Mutating a nanobody against nitroreductase

Target (nitroreductase) sequence: MMNKKIYERYKKSVENDLRNYPYWLLAIETPGLGSPNRWGQIKQNGYSHTSTVEEDMLRDMEKSWKVDVITKVLGQLDPKSKKIIEEWYFRDIMTREEIQVSLNLDKNKFYYYRNRTLKKFMAALNYI

Starting nanobody (VHH) sequence: QWQLVESGGGLVQAGGSLRLSCTASGFTVSNYNTAWYRQTAGNEREWVAFIYSNGITRYAKSVKGRFTISRDNAKNTVYLQMNSLKPEDTAVYYCATGEPISGGGVEVHWGQGTPVTVSS

A model of the two together, with the target as the first chain:
């Protein structure tokens, strides 16, 4: 049985993935943004921003896989759950109260749909 | 066990064409994302093309319009059709596929590589 601390860590990881999804999707779909990074080109104050080709490949494969998974799960969600994910994580403009009003949900139902949906993402992204 | 085997490399004159193959075993290649990379001696691997599980394709600027990545699901094989070849395309070509693993990560599997030489 997963304890509360471990569950909250996976929740945080999924929430970070969802917040990044619009940017990762844009990078994949926009010409030139998905090109491999030319390493050794960026340095600042003795720090290197260069990653190895293998690190770049892992990052690109991981991001592309997560985009595929999140896209598939979004397509399978009920309209209310999908709207919560889009407004809360992707757009991040509306307050929770504004989203609740738009969907005719009380606070308990809002968190019920949100948390149930996060668990679907946790399973689909291999966190659980 | 996930394995990838590249083939189809060789010697070709500039302006010519080659088709590289990447045959997968131990998994269904169309369920995952696959990429082609290339490497010249003394340099790091360079991304060439990407095919997503959903069929979307992406290309490096240096090869766009000349190279085409595609997939034959019946043969469990990903191809790289290389046209209008230039001496600058001389490299060892590698295919790679990402395997999703526990913890929200991916493990990358590489083939052994297939050498391509483009003579001027």

The site centered on a helical stretch of the target from V53 to D68, flanked by the region from A27 to P36 and by the C-terminal tail around N126. The nanobody's framework rested against target V53, M57, S35 and P36, while CDR1 and CDR2 together reached target I28, S64 and D68. CDR3 covered target M57, L58, M61 and W65 and extended to the tail. Residues are numbered sequentially along each chain, not by an antibody scheme.

All structures and changes in binding here were computed from predicted interfaces, not measured. Each step mutated the best design so far, called the reference, and was compared with it.

Step 1. The nanobody received R to I at position 58 and G to M at position 103. In CDR2, R58 had hydrogen-bonded to the backbone of target A27, I28 and T30, while G103 in CDR3 had paired its backbone with that of target N126. With both mutations made, recognition of the target was predicted to deteriorate. No reliable pose emerged, and the pair was dropped. Isoleucine cannot supply arginine's side-chain hydrogen bonds, but either mutation could have been responsible.

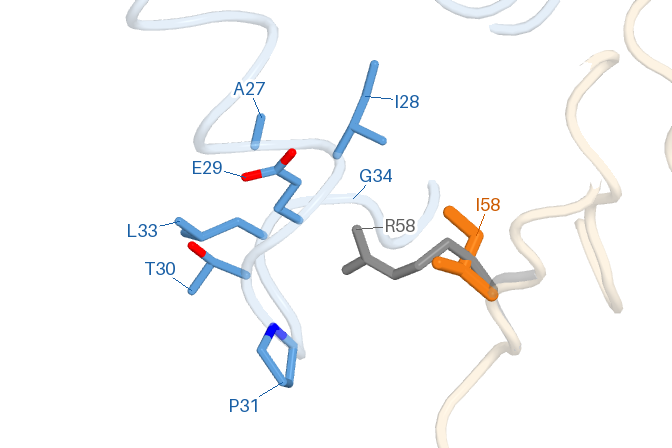
R to I at position 58, overlaid on the reference pose, with the old side chain gray, the new one orange and target residues, including A27, I28 and T30, blue. Each close-up shows one of several predicted models, with close polar atoms joined by dashes; only those that persist from model to model count as bonds in the text.

Step 2. I to Q at position 101 changed a CDR3 residue that only grazed target N126. The variant was predicted to lose affinity and was set aside. It could not be placed with confidence, and so faint an original contact did not explain the loss.

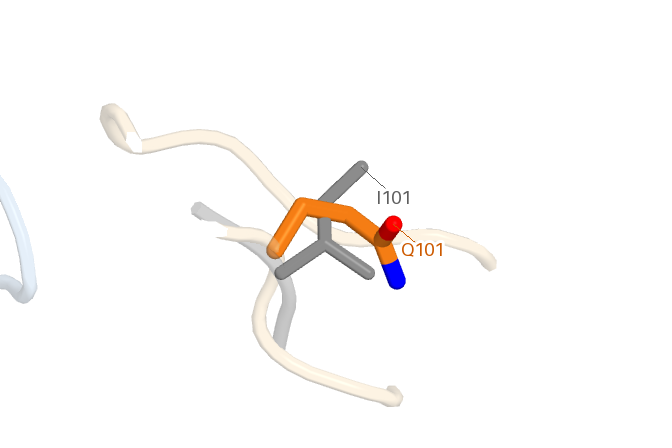
I to Q at position 101, with no target residue near enough to be drawn.

Step 3. N to R at position 33 replaced a CDR1 residue that hydrogen-bonded to target S64 and D68. Our model estimated that the mutation diminished binding, so N33 stayed. There was no dependable pose to inspect. Although arginine could in principle pair with target D68, it may have been too long for a position so close to the helix.

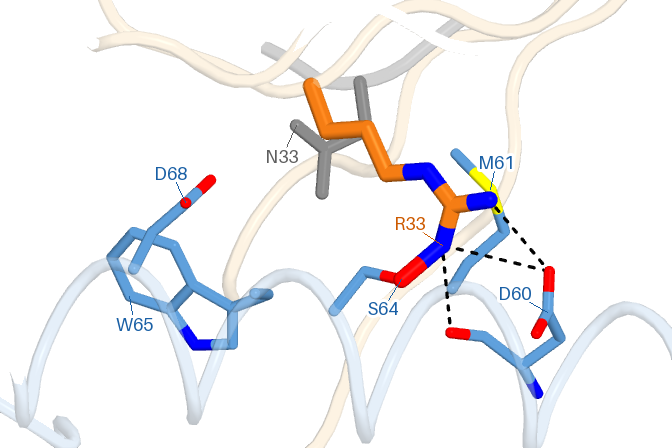
N to R at position 33, beside target M61, S64, W65 and D68.

Step 4. G to Q at position 103 added a side chain where the CDR3 backbone bonded to target N126. Once this mutation was made, the modelled interaction was undermined, and glycine was retained. The binding geometry became uncertain. Glycine can adopt backbone angles that most residues find costly, and the loop may have needed them to meet the target's tail.

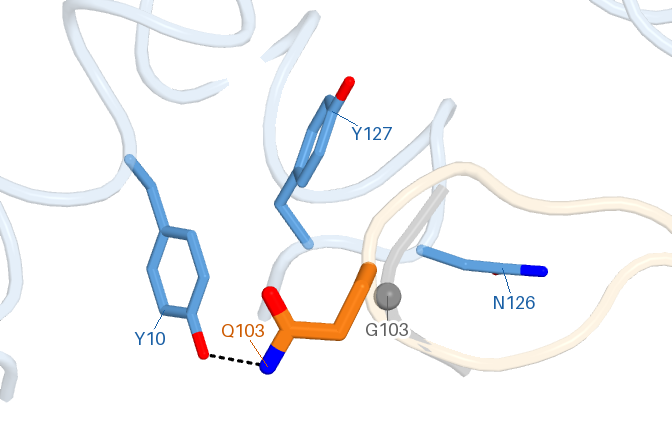
G to Q at position 103, near target Y10, N126 and Y127.

Step 5. G to A at position 98 put a methyl group on a CDR3 residue that lightly brushed target M61. The binder bearing it was expected to stick worse than the reference and was not kept. No convincing pose was found. Even a methyl group may have crowded target M61 or altered the path of the loop.

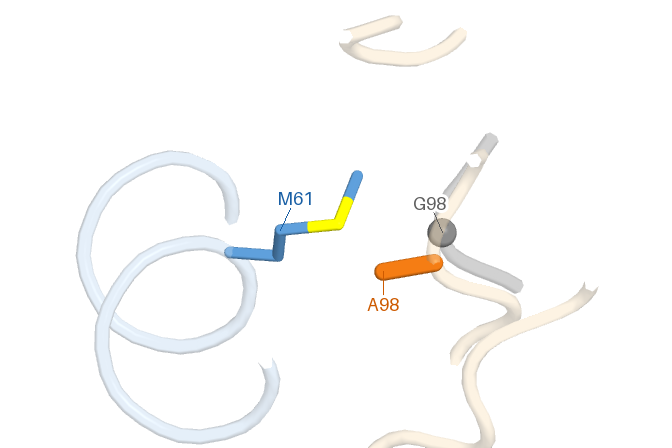
G to A at position 98, next to target M61.

Step 6. G to N at position 103 again changed the backbone partner of target N126. With asparagine there, recognition was predicted to continue about unaltered, and the reference stayed as it was. The bond to target N126 survived, nanobody I101 and G104 gained backbone hydrogen bonds to target N126 and L125 respectively, and framework R45 met target V53. Asparagine adopts glycine-like backbone angles more readily than glutamine does, which could explain why these similar amides behaved differently.

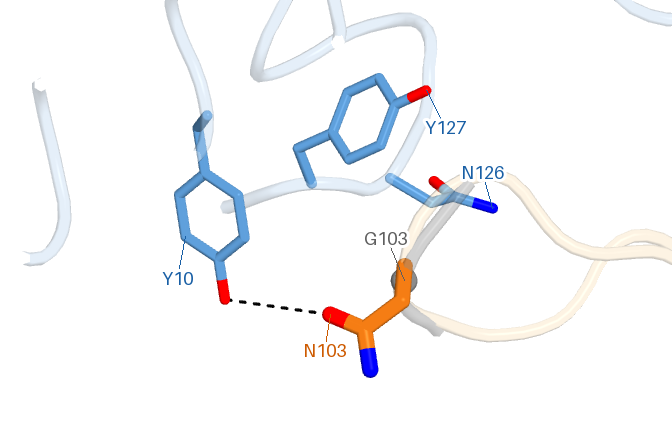
G to N at position 103, near target Y10, N126 and Y127.

Step 7. F to S at position 50 removed a CDR2 ring that lay against target M61 and S64. The variant was predicted to gain affinity and became the reference. Serine made no consistent contact of its own, but nanobody I56 now leaned on target E29, while V108 lost its contact with target M61. The bulky ring had perhaps kept the nanobody from settling comfortably against the helix.

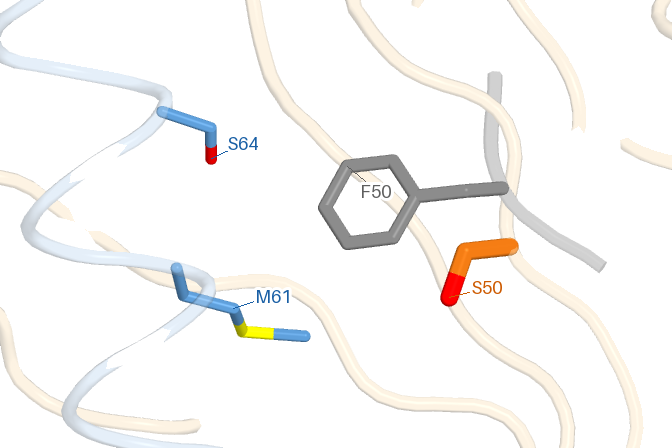
F to S at position 50, facing target M61 and S64.

Step 8. R to Q at position 58 replaced an arginine that, in this reference, lay against target L33 and hydrogen-bonded to the backbone of target G34. Our model estimated that binding was greatly diminished, and the mutation was discarded. No trustworthy pose remained. Glutamine can donate hydrogen bonds, but it probably lacked the reach and positive charge that suited arginine to the backbone carbonyls of this target loop.

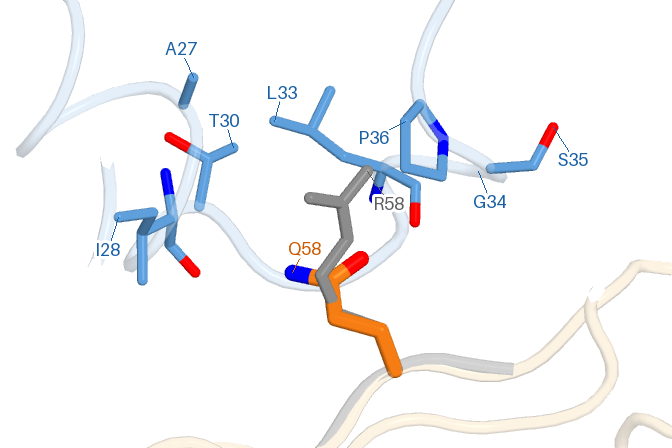
R to Q at position 58, overlaid on the reference pose near target I28, L33, G34 and P36.

Step 9. I to V at position 101 was combined with G to P at position 103. Both old residues met target N126, the isoleucine faintly and the glycine through its backbone. Once the pair was introduced, the computed interaction was severely undermined, and neither mutation was kept. The pose was unresolved. Proline restricts the backbone and has no amide hydrogen, making it a plausible cause, though its effect was not separated from valine's.

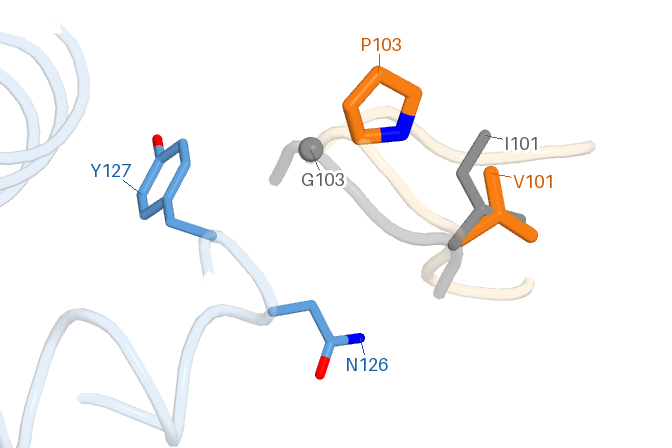
G to P at position 103 and I to V at position 101, overlaid on the reference pose by target N126 and Y127.

Step 10. Y to L at position 52 changed a CDR2 tyrosine that sat against target I28, D60 and S64 and hydrogen-bonded to D60. The binder bearing leucine was predicted to stick far worse than the reference, so tyrosine stayed. The variant had no well-defined placement. Leucine is also hydrophobic, but this partly polar patch probably called for tyrosine's combination of a flat ring and a hydroxyl.

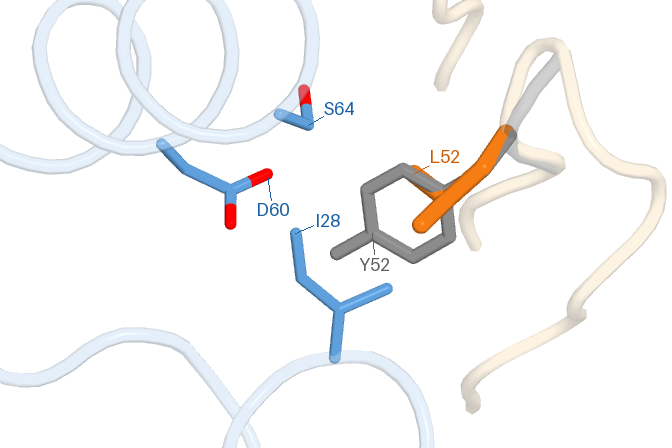
Y to L at position 52, overlaid on the reference pose among target I28, D60 and S64.

Step 11. P to M at position 100 replaced the CDR3 proline resting on target W65. With methionine in its place, recognition was expected to deteriorate, and the mutation was dropped. The nanobody adopted a different pose, with M100 against target P22 and Y23. Proline likely both stiffened the loop and fitted the face of the tryptophan, jobs that a flexible side chain would do less well.

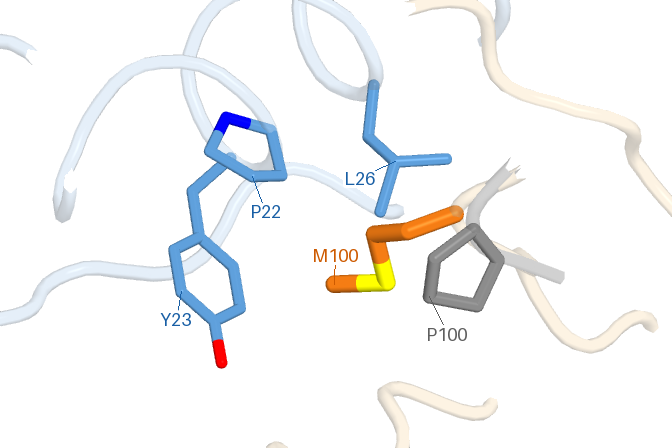
P to M at position 100 near target P22, Y23 and L26, with the reference binder overlaid on the variant's pose.

Step 12. I to D at position 56 altered a CDR2 residue in contact with target I28 and E29. The variant was predicted to lose a great deal of affinity and was rejected. With no reliable pose, the reason could only be inferred: aspartate would give up nonpolar contact with target I28 and bring a negative charge close to target E29.

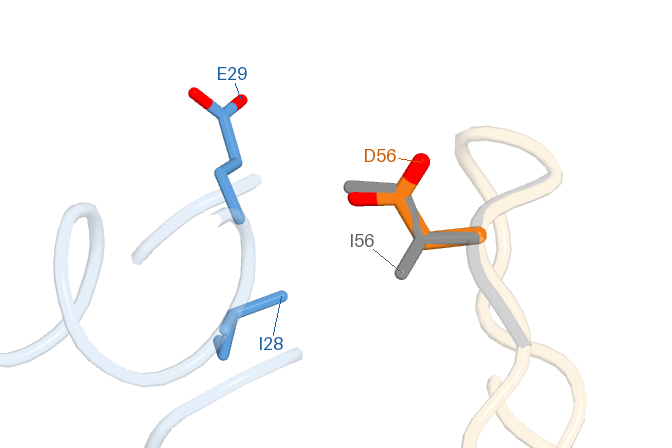
I to D at position 56, overlaid on the reference pose beside target I28 and E29.

Step 13. I to L at position 101 came with G to S at position 103, changing the light contact and the backbone partner of target N126. Our model estimated that the pair sharply diminished binding, and the reference was unchanged. The complex could not be modelled confidently. Both substitutions look mild, so this part of CDR3 seemed sensitive to shape, although the loss could not be assigned to either alone.

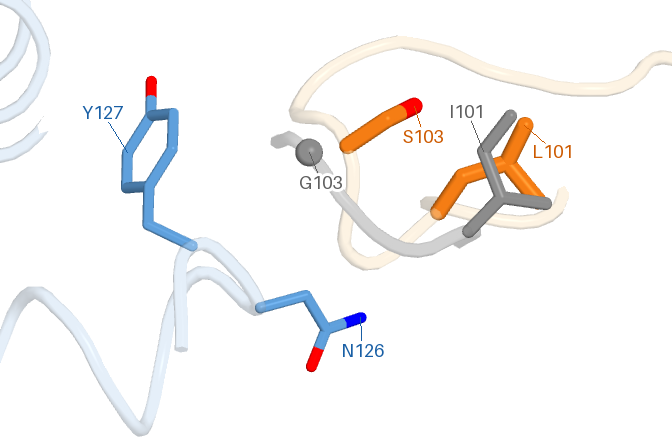
G to S at position 103 and I to L at position 101, overlaid on the reference pose by target N126 and Y127.

Step 14. N to A at position 33 was paired with S to Y at position 102. Nanobody N33 had hydrogen-bonded to target S64, and S102 in CDR3 had only skimmed target N126. Once both were made, the predicted interaction was strengthened, and this variant became the reference. A33 sat lightly by target M61 and S64, Y102 lay against target I128, and nanobody A96 gained contact with target M57. The ring may have added useful packing on the tail, and alanine may have eased the approach to the helix, but neither was tested alone.

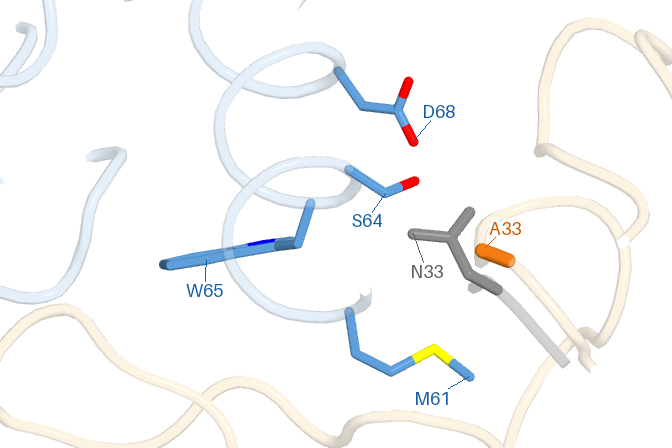
N to A at position 33, beside target M61, S64, W65 and D68.

Step 15. T to L at position 97 accompanied G to S at position 104, both in CDR3. T97 had scarcely reached target M61, whereas the G104 backbone hydrogen-bonded to target K66 and N126. The binder bearing both was expected to stick far worse than the reference and went no further. Its pose was uncertain. Serine may have distorted the backbone that bridged the target's helix and tail, or leucine may have disturbed the base of the loop.

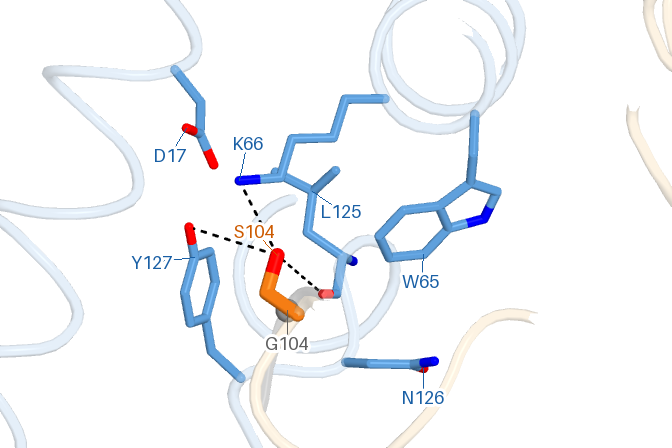
G to S at position 104, among target W65, K66, L125 and N126.

Step 16. S to I at position 50 was made together with G to T at position 103. S50 had marginal contact with target P36 and D60, and G103 still bonded to the backbone of target N126. With these mutations, recognition was predicted to deteriorate sharply, and both were discarded. No credible pose was obtained. Branched side chains could have brought back crowding at position 50 or strained the loop at 103, and the step did not distinguish these.

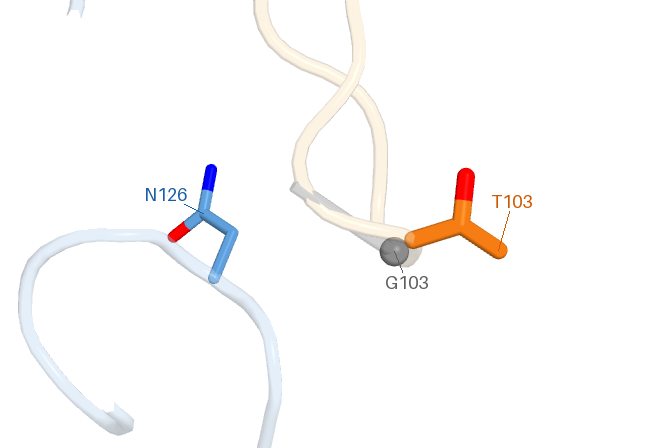
G to T at position 103, next to target N126.

Step 17. S to H at position 50 changed only the serine lying at the edge of target P36 and D60. The variant was predicted to lose affinity, so serine remained. H50 formed a hydrogen bond to target D60, while nanobody R58 switched its hydrogen bond from the backbone of target L33 to that of I28. As with phenylalanine, a ring here seemed to cost more in fit than its contacts returned.

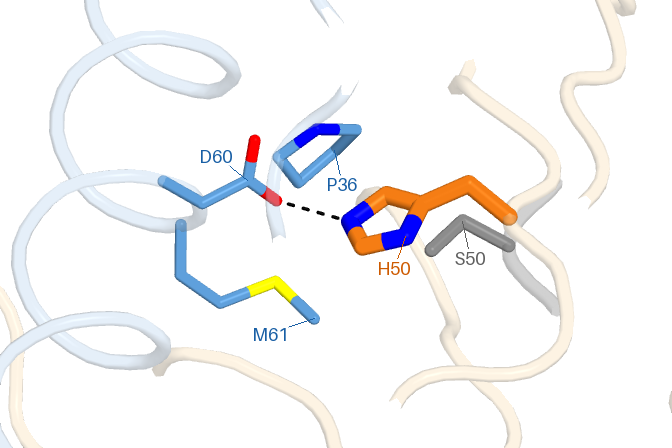
S to H at position 50, near target P36, D60 and M61.

Step 18. V to L at position 108 lengthened a CDR3 side chain resting on target M57 and L58. Our model estimated that it boosted binding, and the mutation was kept. Leucine held both contacts and also reached target E54, one helical turn away. The extra carbon probably let it cover more of the helix, including the nonpolar part of that glutamate.

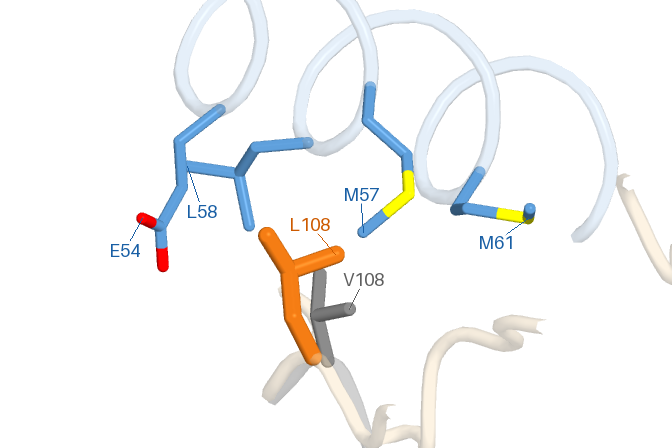
V to L at position 108, by target E54, M57, L58 and M61.

The best design overall came from step 18: QWQLVESGGGLVQAGGSLRLSCTASGFTVSNYATAWYRQTAGNEREWVASIYSNGITRYAKSVKGRFTISRDNAKNTVYLQMNSLKPEDTAVYYCATGEPIYGGGVELHWGQGTPVTVSS

It carried N to A at position 33, F to S at position 50, S to Y at position 102 and V to L at position 108. Its predicted binding was far better than that of the starting nanobody, although confidence in the modelled interface was only moderate.

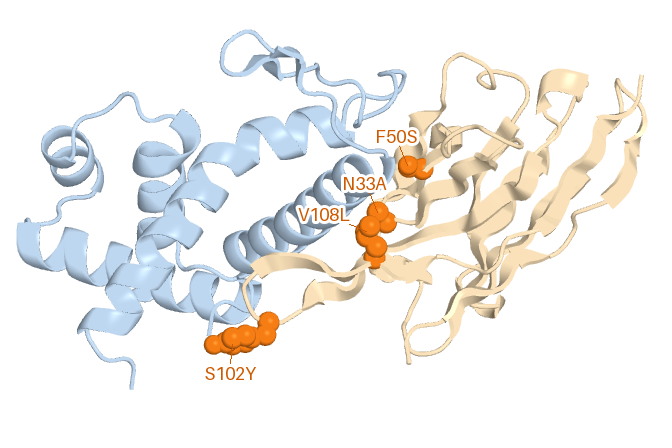
The whole final complex, with the target pale blue, the binder pale orange and the side chains that differ from the start as orange spheres.

Along the target's main helix, the predictions favored nonpolar coverage: proline at nanobody position 100 against target W65, and leucine at 108 across target E54, M57 and L58. Nanobody Y37, V106 and W110 also lined this helix, S53 bonded to target D68 and W47 covered the loop at target P36, though none of these was varied. In CDR2, the preferred residues were tyrosine at 52 for target I28 and D60, isoleucine over an acid at 56, and arginine at 58 to reach the target's backbone. A small serine at 50 did better than either ring tried, and alanine at 33 was favored together with tyrosine at 102, which in the final model rested on target I128 and hydrogen-bonded to target Y10.

At the target's tail, the predictions favored preserving the CDR3 backbone bonds, with glycine or asparagine at 103 and, on the evidence of a paired mutation only, glycine at 104. They also favored leaving nanobody G98 and I101 alone. The changes to avoid were added bulk at 33, 50 or 98, a negative charge at 56, and substitutions likely to reshape CDR3.